# A nanobody against an IclR-type helix-turn-helix protein

The surface this nanobody covers combines a helix bearing a tryptophan and exposed glutamates, a neighbouring patch of leucines, and a loop rich in glycine and alanine. It belongs to an HTH IclR-type domain-containing protein from Streptomyces, and the sequence shown may be one domain of it.

Target sequence: MSRAVSESGLSRHAVRTWERLAEAGAEGVEVAELTVAVGFRRSTVLGHLKGLAELGLAEDHEGVWRATGPAEGAAAREGVGASAGSVS

Starting nanobody: EVQLVESGGGLVKPGGSLRLSCAASGFTLGVWNMAWFRQAPGKEREFVSKIGYEGSTNYADSVKGRFTISRDNAKNSLYLQMNSLRAEDTAVYYCARGHLLRPDNFDIWGQGTLVTVSS

Predicted starting complex, target first:
């Protein structure tokens, strides 16, 4: 059976990885430093980063990773005023 | 533990001003999309304002020009400056954290702070 990725999209641990990445700001952080900050194995952090990149939440620039945009997603970016304004 | 706690509500006369605060714990507020909502008695909760990860802001038409959303990352706090208050602004105001993946969804909510605008 495939994992139920469609319901959550990201694990709690992946969200933690993203948060630490976002805290690094525009300068970003190398994987080794991020691994120390979050306390997960390197292979786990790399898996998180790949998943985050596929979702448009992180990017790799020559080995330095940074968060690229949280929260609004593709739909929110398309119709920010309409979609965000009607949240209830 | 992830938590949002609003404060600063109270009784104020029409035309007055009030500043609401929302303190975050258990997460770094400054990297998340954050918003204010309000709910008047007997009405549905409605959007008031939001501030995005990159600092962009949006406001409901009913509050534009009167309310200002801001945050202070050093204090891990979100603010709503409310000026030129009107009776229709009477409501419980809630601070909320945006969901990382679902636009228009908010996954952490405070308990709210009451604002009453009355003569």
């Amino acid at each position: 059976m495939s994992r139920a990725v469609s319901e959550s999209g990201l694990s709690r641990h992946a969200v933690r990885t993203w948060e630490r990445l976002a805290e690094a700001g525009a300068e970003g952080v190398e994987v080794a430093e991020l691994t120390v900050a979050v306390g997960f194995r390197r292979s786990t952090v790399l898996g998180h980063l790949k998943g985050l990149a596929e979702l448009g939440l992180a990017e790799d620039h020559e080995g330095v990773w940074r968060a690229t945009g949280p929260a609004e997603g593709a739909a929110a970016r398309e119709g920010v005023g309409a979609s965000a304004g009607s949240v209830s | 533990e992830v938590q949002l706690v609003e404060s600063g509500g109270g009784l104020v006369k029409p035309g007055g001003s009030l500043r609401l605060s929302c303190a975050a714990s258990g997460f770094t507020l400054g990297v998340w999309n954050m918003a204010w909502f309000r709910q008047a008695p007997g009405k549905e909760r409605e959007f008031v304002s939001k501030i995005g990860y990159e600092g962009s802001t949006n406001y409901a038409d009913s509050v534009k020009g009167r309310f200002t959303i801001s945050r202070d990352n050093a204090k891990n706090s979100l603010y709503l400056q409310m000026n030129s208050l009107r009776a229709e602004d009477t409501a419980v105001y809630y601070c909320a954290r945006g969901h990382l993946l679902r636009p228009d969804n908010f996954d952490i909510w405070g308990q709210g702070t009451l604002v009453t605008v009355s003569s």

All structures here, and all verdicts on binding, are computed rather than measured. Numbering runs sequentially along each chain and follows no antibody scheme.

At the start, the binder's CDR1 loop lies along target helix residues V15, W18, E19, A22 and E23. CDR2 faces the target loop from G69 to E72, while CDR3 reaches target L55 and L57. Each step alters the best design so far, called the template, and is compared with it.

## CDR1 and CDR3 contacts

In terms of binding, is the variant with W32Y and N33D an improvement or a regression over the template?

Prediction: A large regression. In CDR1, W32 rests against target V15 and W18 and hydrogen-bonds to E19, while binder N33 hydrogen-bonds to target E72. The variant cannot be placed reliably. A smaller ring or an acid beside a glutamate could be responsible, but this step cannot separate them.

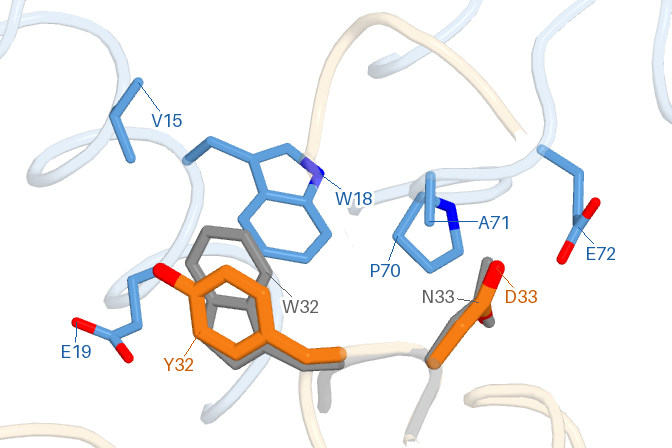
W32Y and N33D laid onto the template's pose, with old side chains gray, new ones orange, and target residues including W18, E19 and E72 blue. These views use one predicted model apiece and draw its polar contacts as dashes; the text follows the consensus of the predictions, so the two can differ.

Is the P103Y variant predicted to bind the target more strongly?

Prediction: No, it appears comparable. This CDR3 proline touches target E72, and tyrosine extends the contact to G73 and A76. Covering more surface brings no evident gain, so the template keeps proline.

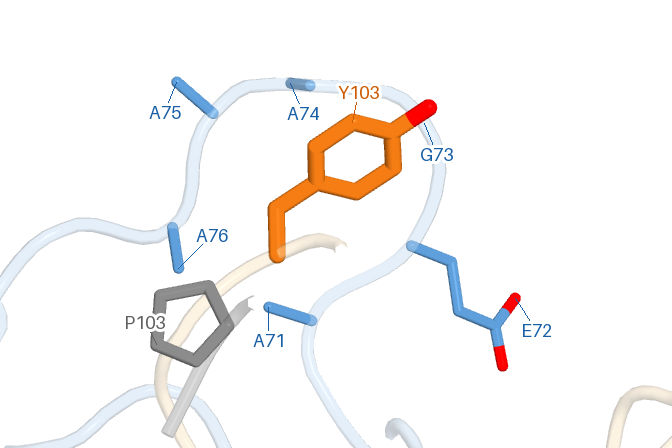
P103Y beside the target stretch from A71 to A76.

Does L101F strengthen the binder's hold on the target?

Prediction: No, modelled binding stays roughly where it was. L101 in CDR3 sits against target L55 and L57. Phenylalanine keeps both and adds L10, suggesting that this hydrophobic patch accepts a larger side chain without rewarding it. Leucine stays.

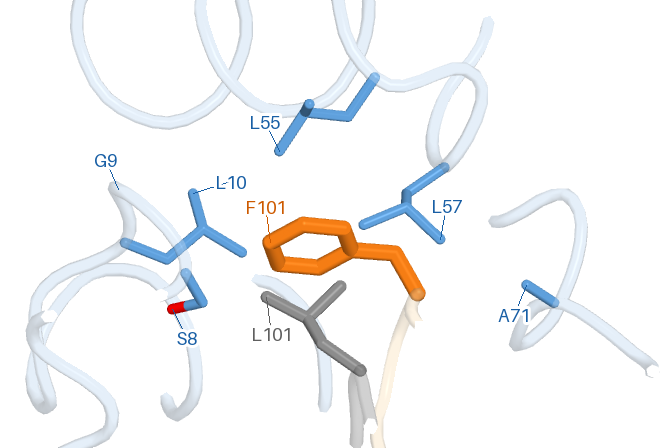
L101F with target L10, L55 and L57.

Is T28Y an improvement or a regression for binding?

Prediction: A large regression. T28 in CDR1 hydrogen-bonds to target E23 and, through its backbone, to E19. With tyrosine, no dependable complex emerges. Its long ring probably cannot reproduce the close approach of threonine's hydroxyl to the helix.

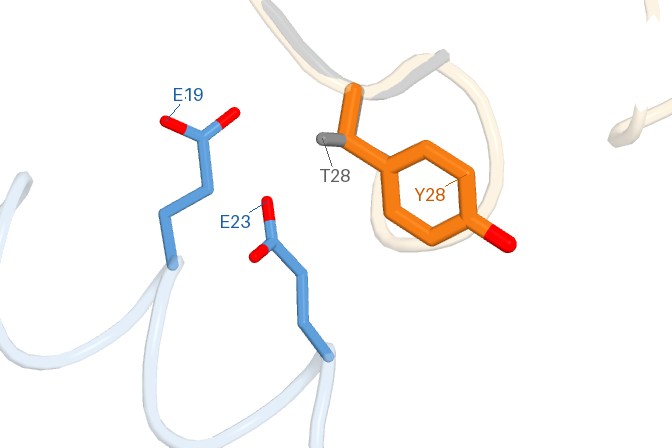
T28Y laid onto the template's pose near target E19 and E23.

## Around the target loop at E72

Is the variant with G52S and E54R expected to bind more strongly?

Prediction: Yes, it appears to, and it becomes the template. Neither CDR2 position has a lasting target contact beforehand. Now R54 forms a salt bridge with target E72, which S52 just grazes. As the binder shifts, its N33 and Y53 gain hydrogen bonds to the backbone of target A71 and T68, respectively. Replacing a negative charge with a positive one near a glutamate plausibly helps, although neither substitution is tested alone.

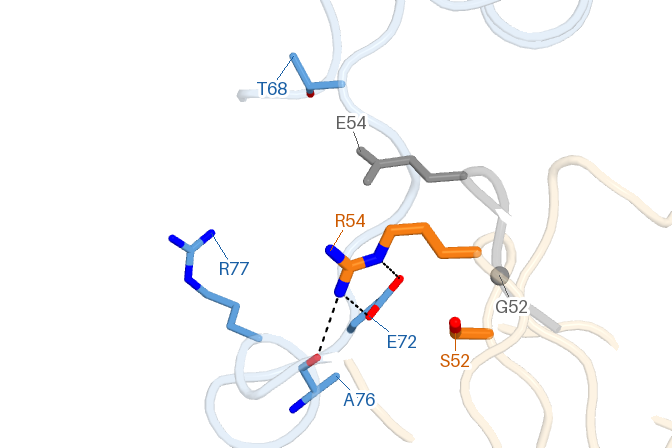
G52S and E54R with target T68, E72, A76 and R77.

Does N33D on its own tighten the binder's grip?

Prediction: No, computed binding gets far weaker. Binder N33 now touches target P70 and hydrogen-bonds to the backbone of A71, whereas aspartate holds no stable contact. It lacks asparagine's hydrogen-bond donor and may be repelled by target E72. This substitution could therefore account for the first step's result, though that does not clear W32Y.

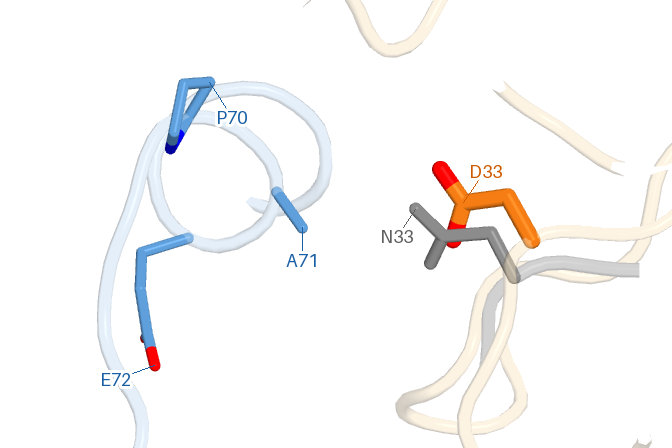
N33D beside target P70, A71 and E72.

For binding, is Y53W an improvement or a regression over the template?

Prediction: An improvement, and it is carried forward. In CDR2, tyrosine lies along target G69, P70 and E72 and hydrogen-bonds to the backbone of T68. Tryptophan covers target A67 through P70, bonds to the P70 backbone, and also reaches W18 and A22 on the helix. Bridging helix and loop with a broader ring seems to outweigh losses elsewhere, including binder W32's contact with target W18.

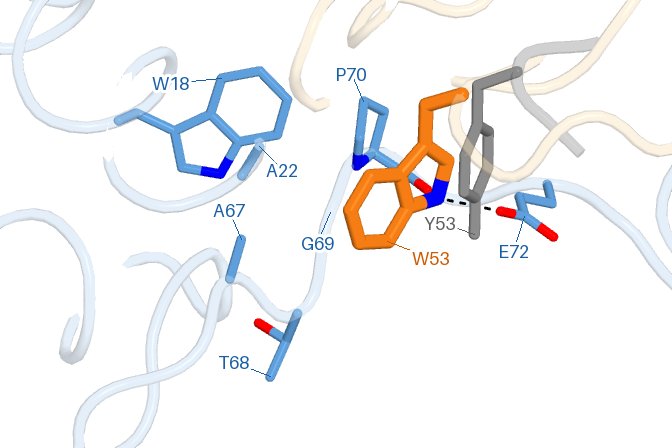
Y53W among target W18, A22, A67 to P70, and E72.

## The flanks and centre of the interface

Is the F27Y variant predicted to bind more tightly?

Prediction: No, it appears comparable. Either ring at this CDR1 position only brushes target E19, so the added hydroxyl seems to find little to do. Binder W53 loses its hydrogen bond to target P70 without evident cost, and the template is unchanged.

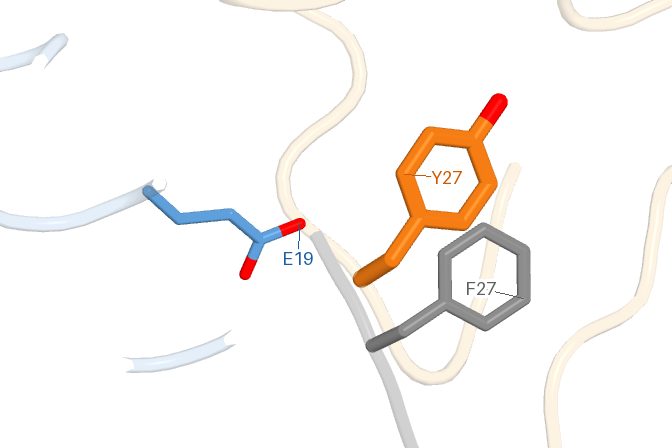
F27Y near target E19.

Does N105Y strengthen how the binder holds the target?

Prediction: Yes, it strengthens modelled binding and joins the template. Neither asparagine nor tyrosine at this CDR3 position keeps in steady touch with the target. The binder shifts, and its L100 loses contact with target L57. The contacts do not explain the gain.

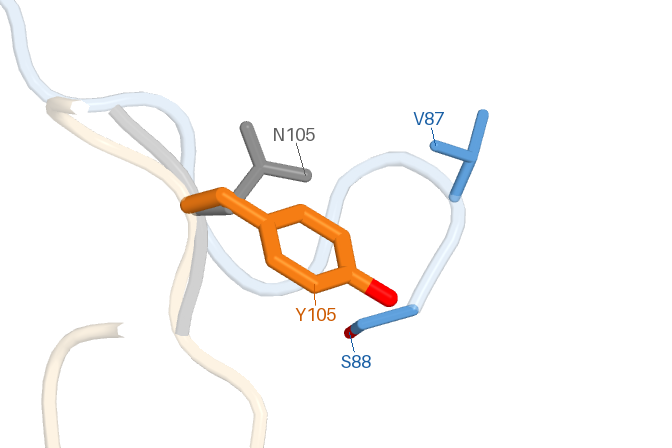
N105Y near target V87 and S88, with the previous binder laid onto the new pose.

Is V31F an improvement or a regression in binding?

Prediction: A large regression. V31 in CDR1 nestles among target W18, E19, A22 and E23, and the phenylalanine variant has no trustworthy placement. A site that fits valine closely probably has too little room for an aromatic ring.

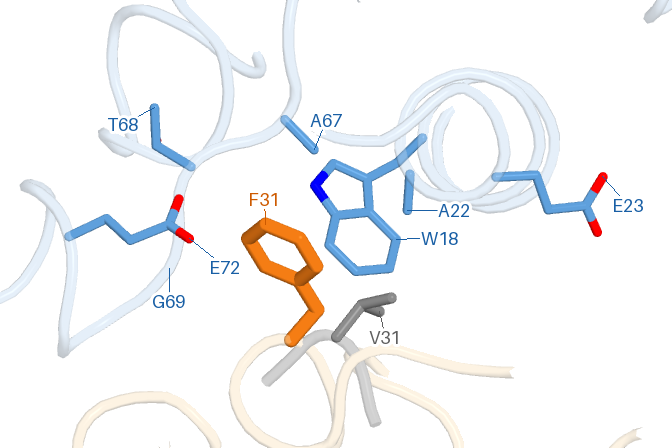
V31F with target residues including W18, A22 and E23.

Is the variant with W53D and I108R expected to bind more strongly?

Prediction: No, it appears to bind more weakly. The binder docks differently, with D53 meeting target S2 and R3 in place of the helix and loop that tryptophan spans. Position 108 in CDR3 has no persistent contact before or after. Losing the ring is a likely cause, but the arginine may contribute.

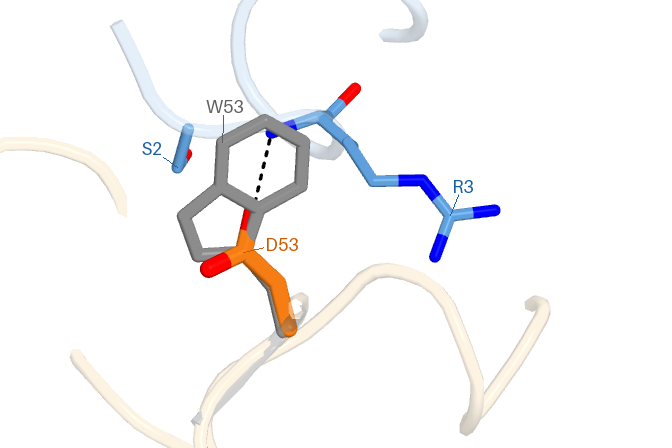
W53D near target S2 and R3, with the previous binder laid onto the new pose.

Does F106L give the binder a firmer hold?

Prediction: No, computed binding stays about level. F106 in CDR3 leans on target A82, while leucine only skims R77, E78 and G79. New contacts from binder F47 to target A75 and binder L100 to target L57 may compensate. Phenylalanine stays.

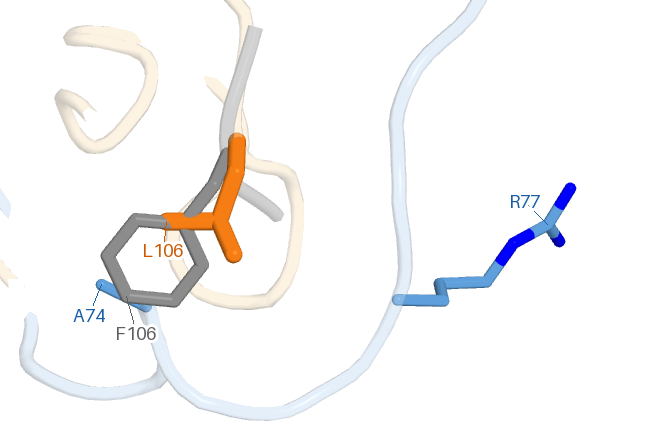
F106L near target A74 and R77, with the previous binder laid onto the new pose.

## Between the target's helix and loop

In binding terms, is W53I an improvement or a regression?

Prediction: A large regression. The template's W53 touches target W18, A22, A67 through P70, and E72. With isoleucine, no convincing arrangement is found. Hydrophobicity alone seems insufficient, perhaps because a short, branched side chain offers neither the reach nor the flat face of a ring.

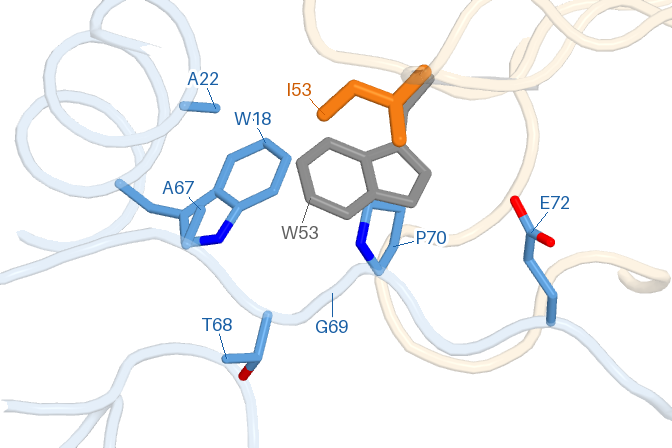
W53I laid onto the template's pose among target W18, A22 and A67 to P70.

Is the W53H variant predicted to bind more strongly?

Prediction: No, it appears weaker. Histidine keeps target G69, P70 and E72 but gives up W18, A22, A67 and T68. Like the original tyrosine, it meets the loop without reaching the helix. Keeping a flat ring may be why it loses less than isoleucine.

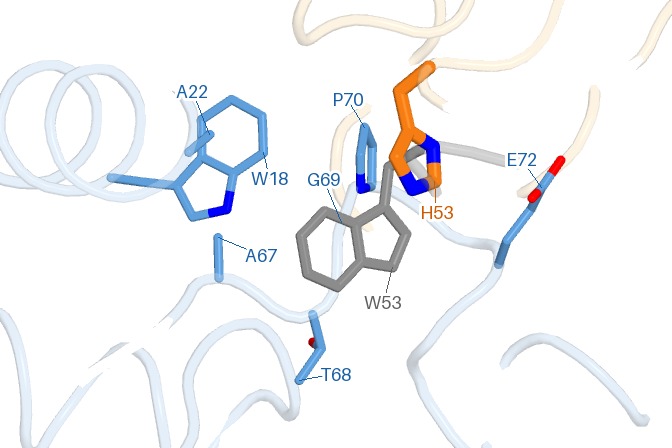
W53H with target W18, A22, A67 to P70, and E72.

Do T28P and W53I together strengthen the binder's hold?

Prediction: No, modelled binding gets far weaker. Proline lacks the backbone NH that binder T28 probably donates to target E19, and isoleucine removes the bridging ring. The complex cannot be modelled with confidence. Because W53I alone already does great harm, the cost of proline remains unknown.

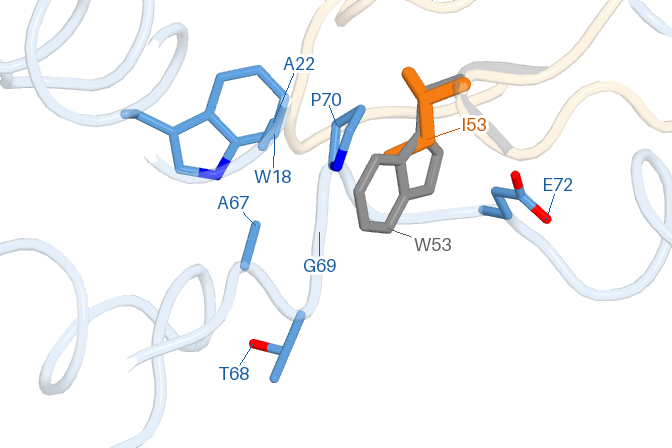
W53I from the paired variant, laid onto the template's pose near target W18, A22 and P70.

## Along CDR3

Is I108G an improvement or a regression for binding?

Prediction: Neither; it performs on par. Neither residue engages the target consistently. Elsewhere, binder K50 and S52 gain hydrogen bonds to target E72, with no clear benefit, and the template keeps isoleucine.

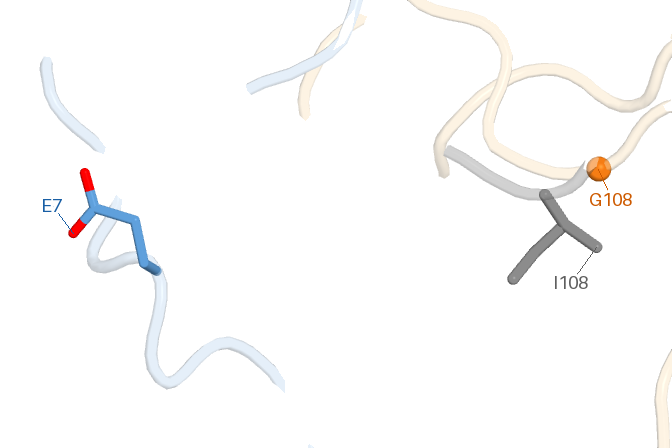
I108G with target E7.

Is the L101S variant expected to bind more tightly?

Prediction: No, it appears to bind more weakly. Leucine presses against target S8, L55 and L57, which serine hardly reaches. Since phenylalanine is tolerated here on an earlier template, the patch seems to need a sizeable nonpolar partner.

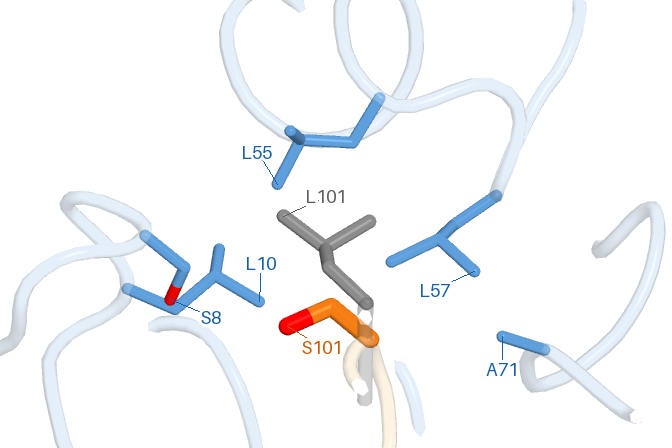
L101S with target S8, L10, L55, L57 and A71.

## What the target asks of a binder

The best design overall carries G52S, Y53W, E54R and N105Y. It is predicted to bind far better than the start, with moderate confidence in the modelled interface.

Final sequence: EVQLVESGGGLVKPGGSLRLSCAASGFTLGVWNMAWFRQAPGKEREFVSKISWRGSTNYADSVKGRFTISRDNAKNSLYLQMNSLRAEDTAVYYCARGHLLRPDYFDIWGQGTLVTVSS

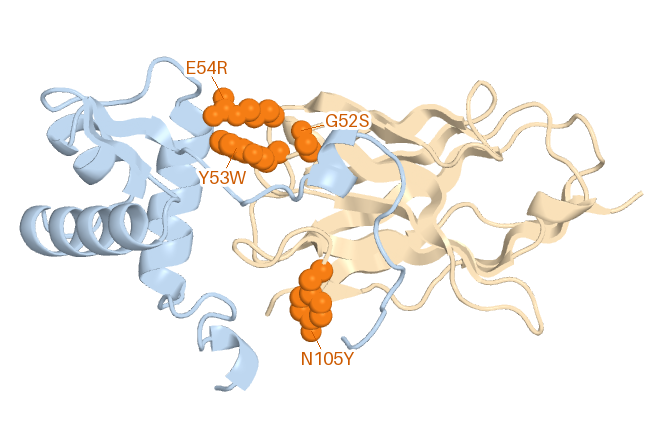
The whole final complex, with the target pale blue, the binder pale orange, and side chains that differ from the start as orange spheres.

Against the target helix, the predictions favor compact residues at binder positions 28 and 31, alongside W32 with its hydrogen bond to target E19. At binder position 53 they favor a broad aromatic ring that spans helix and loop, with tryptophan the best of those tried. In CDR3, L100 rests on target W18 and P70, while binder position 101 suits leucine or phenylalanine against the target's leucines.

The predictions also favor binder S52 with R54, and Y105, for less certain reasons: the R54 salt bridge is not among the final contacts, and Y105 has no steady partner. Binder positions 27, 103, 106 and 108 each tolerate the single substitution tried. The choices to avoid, by these predictions, are bulky rings at 28 or 31, aspartate at 33, smaller side chains at 53, and a small polar residue at 101.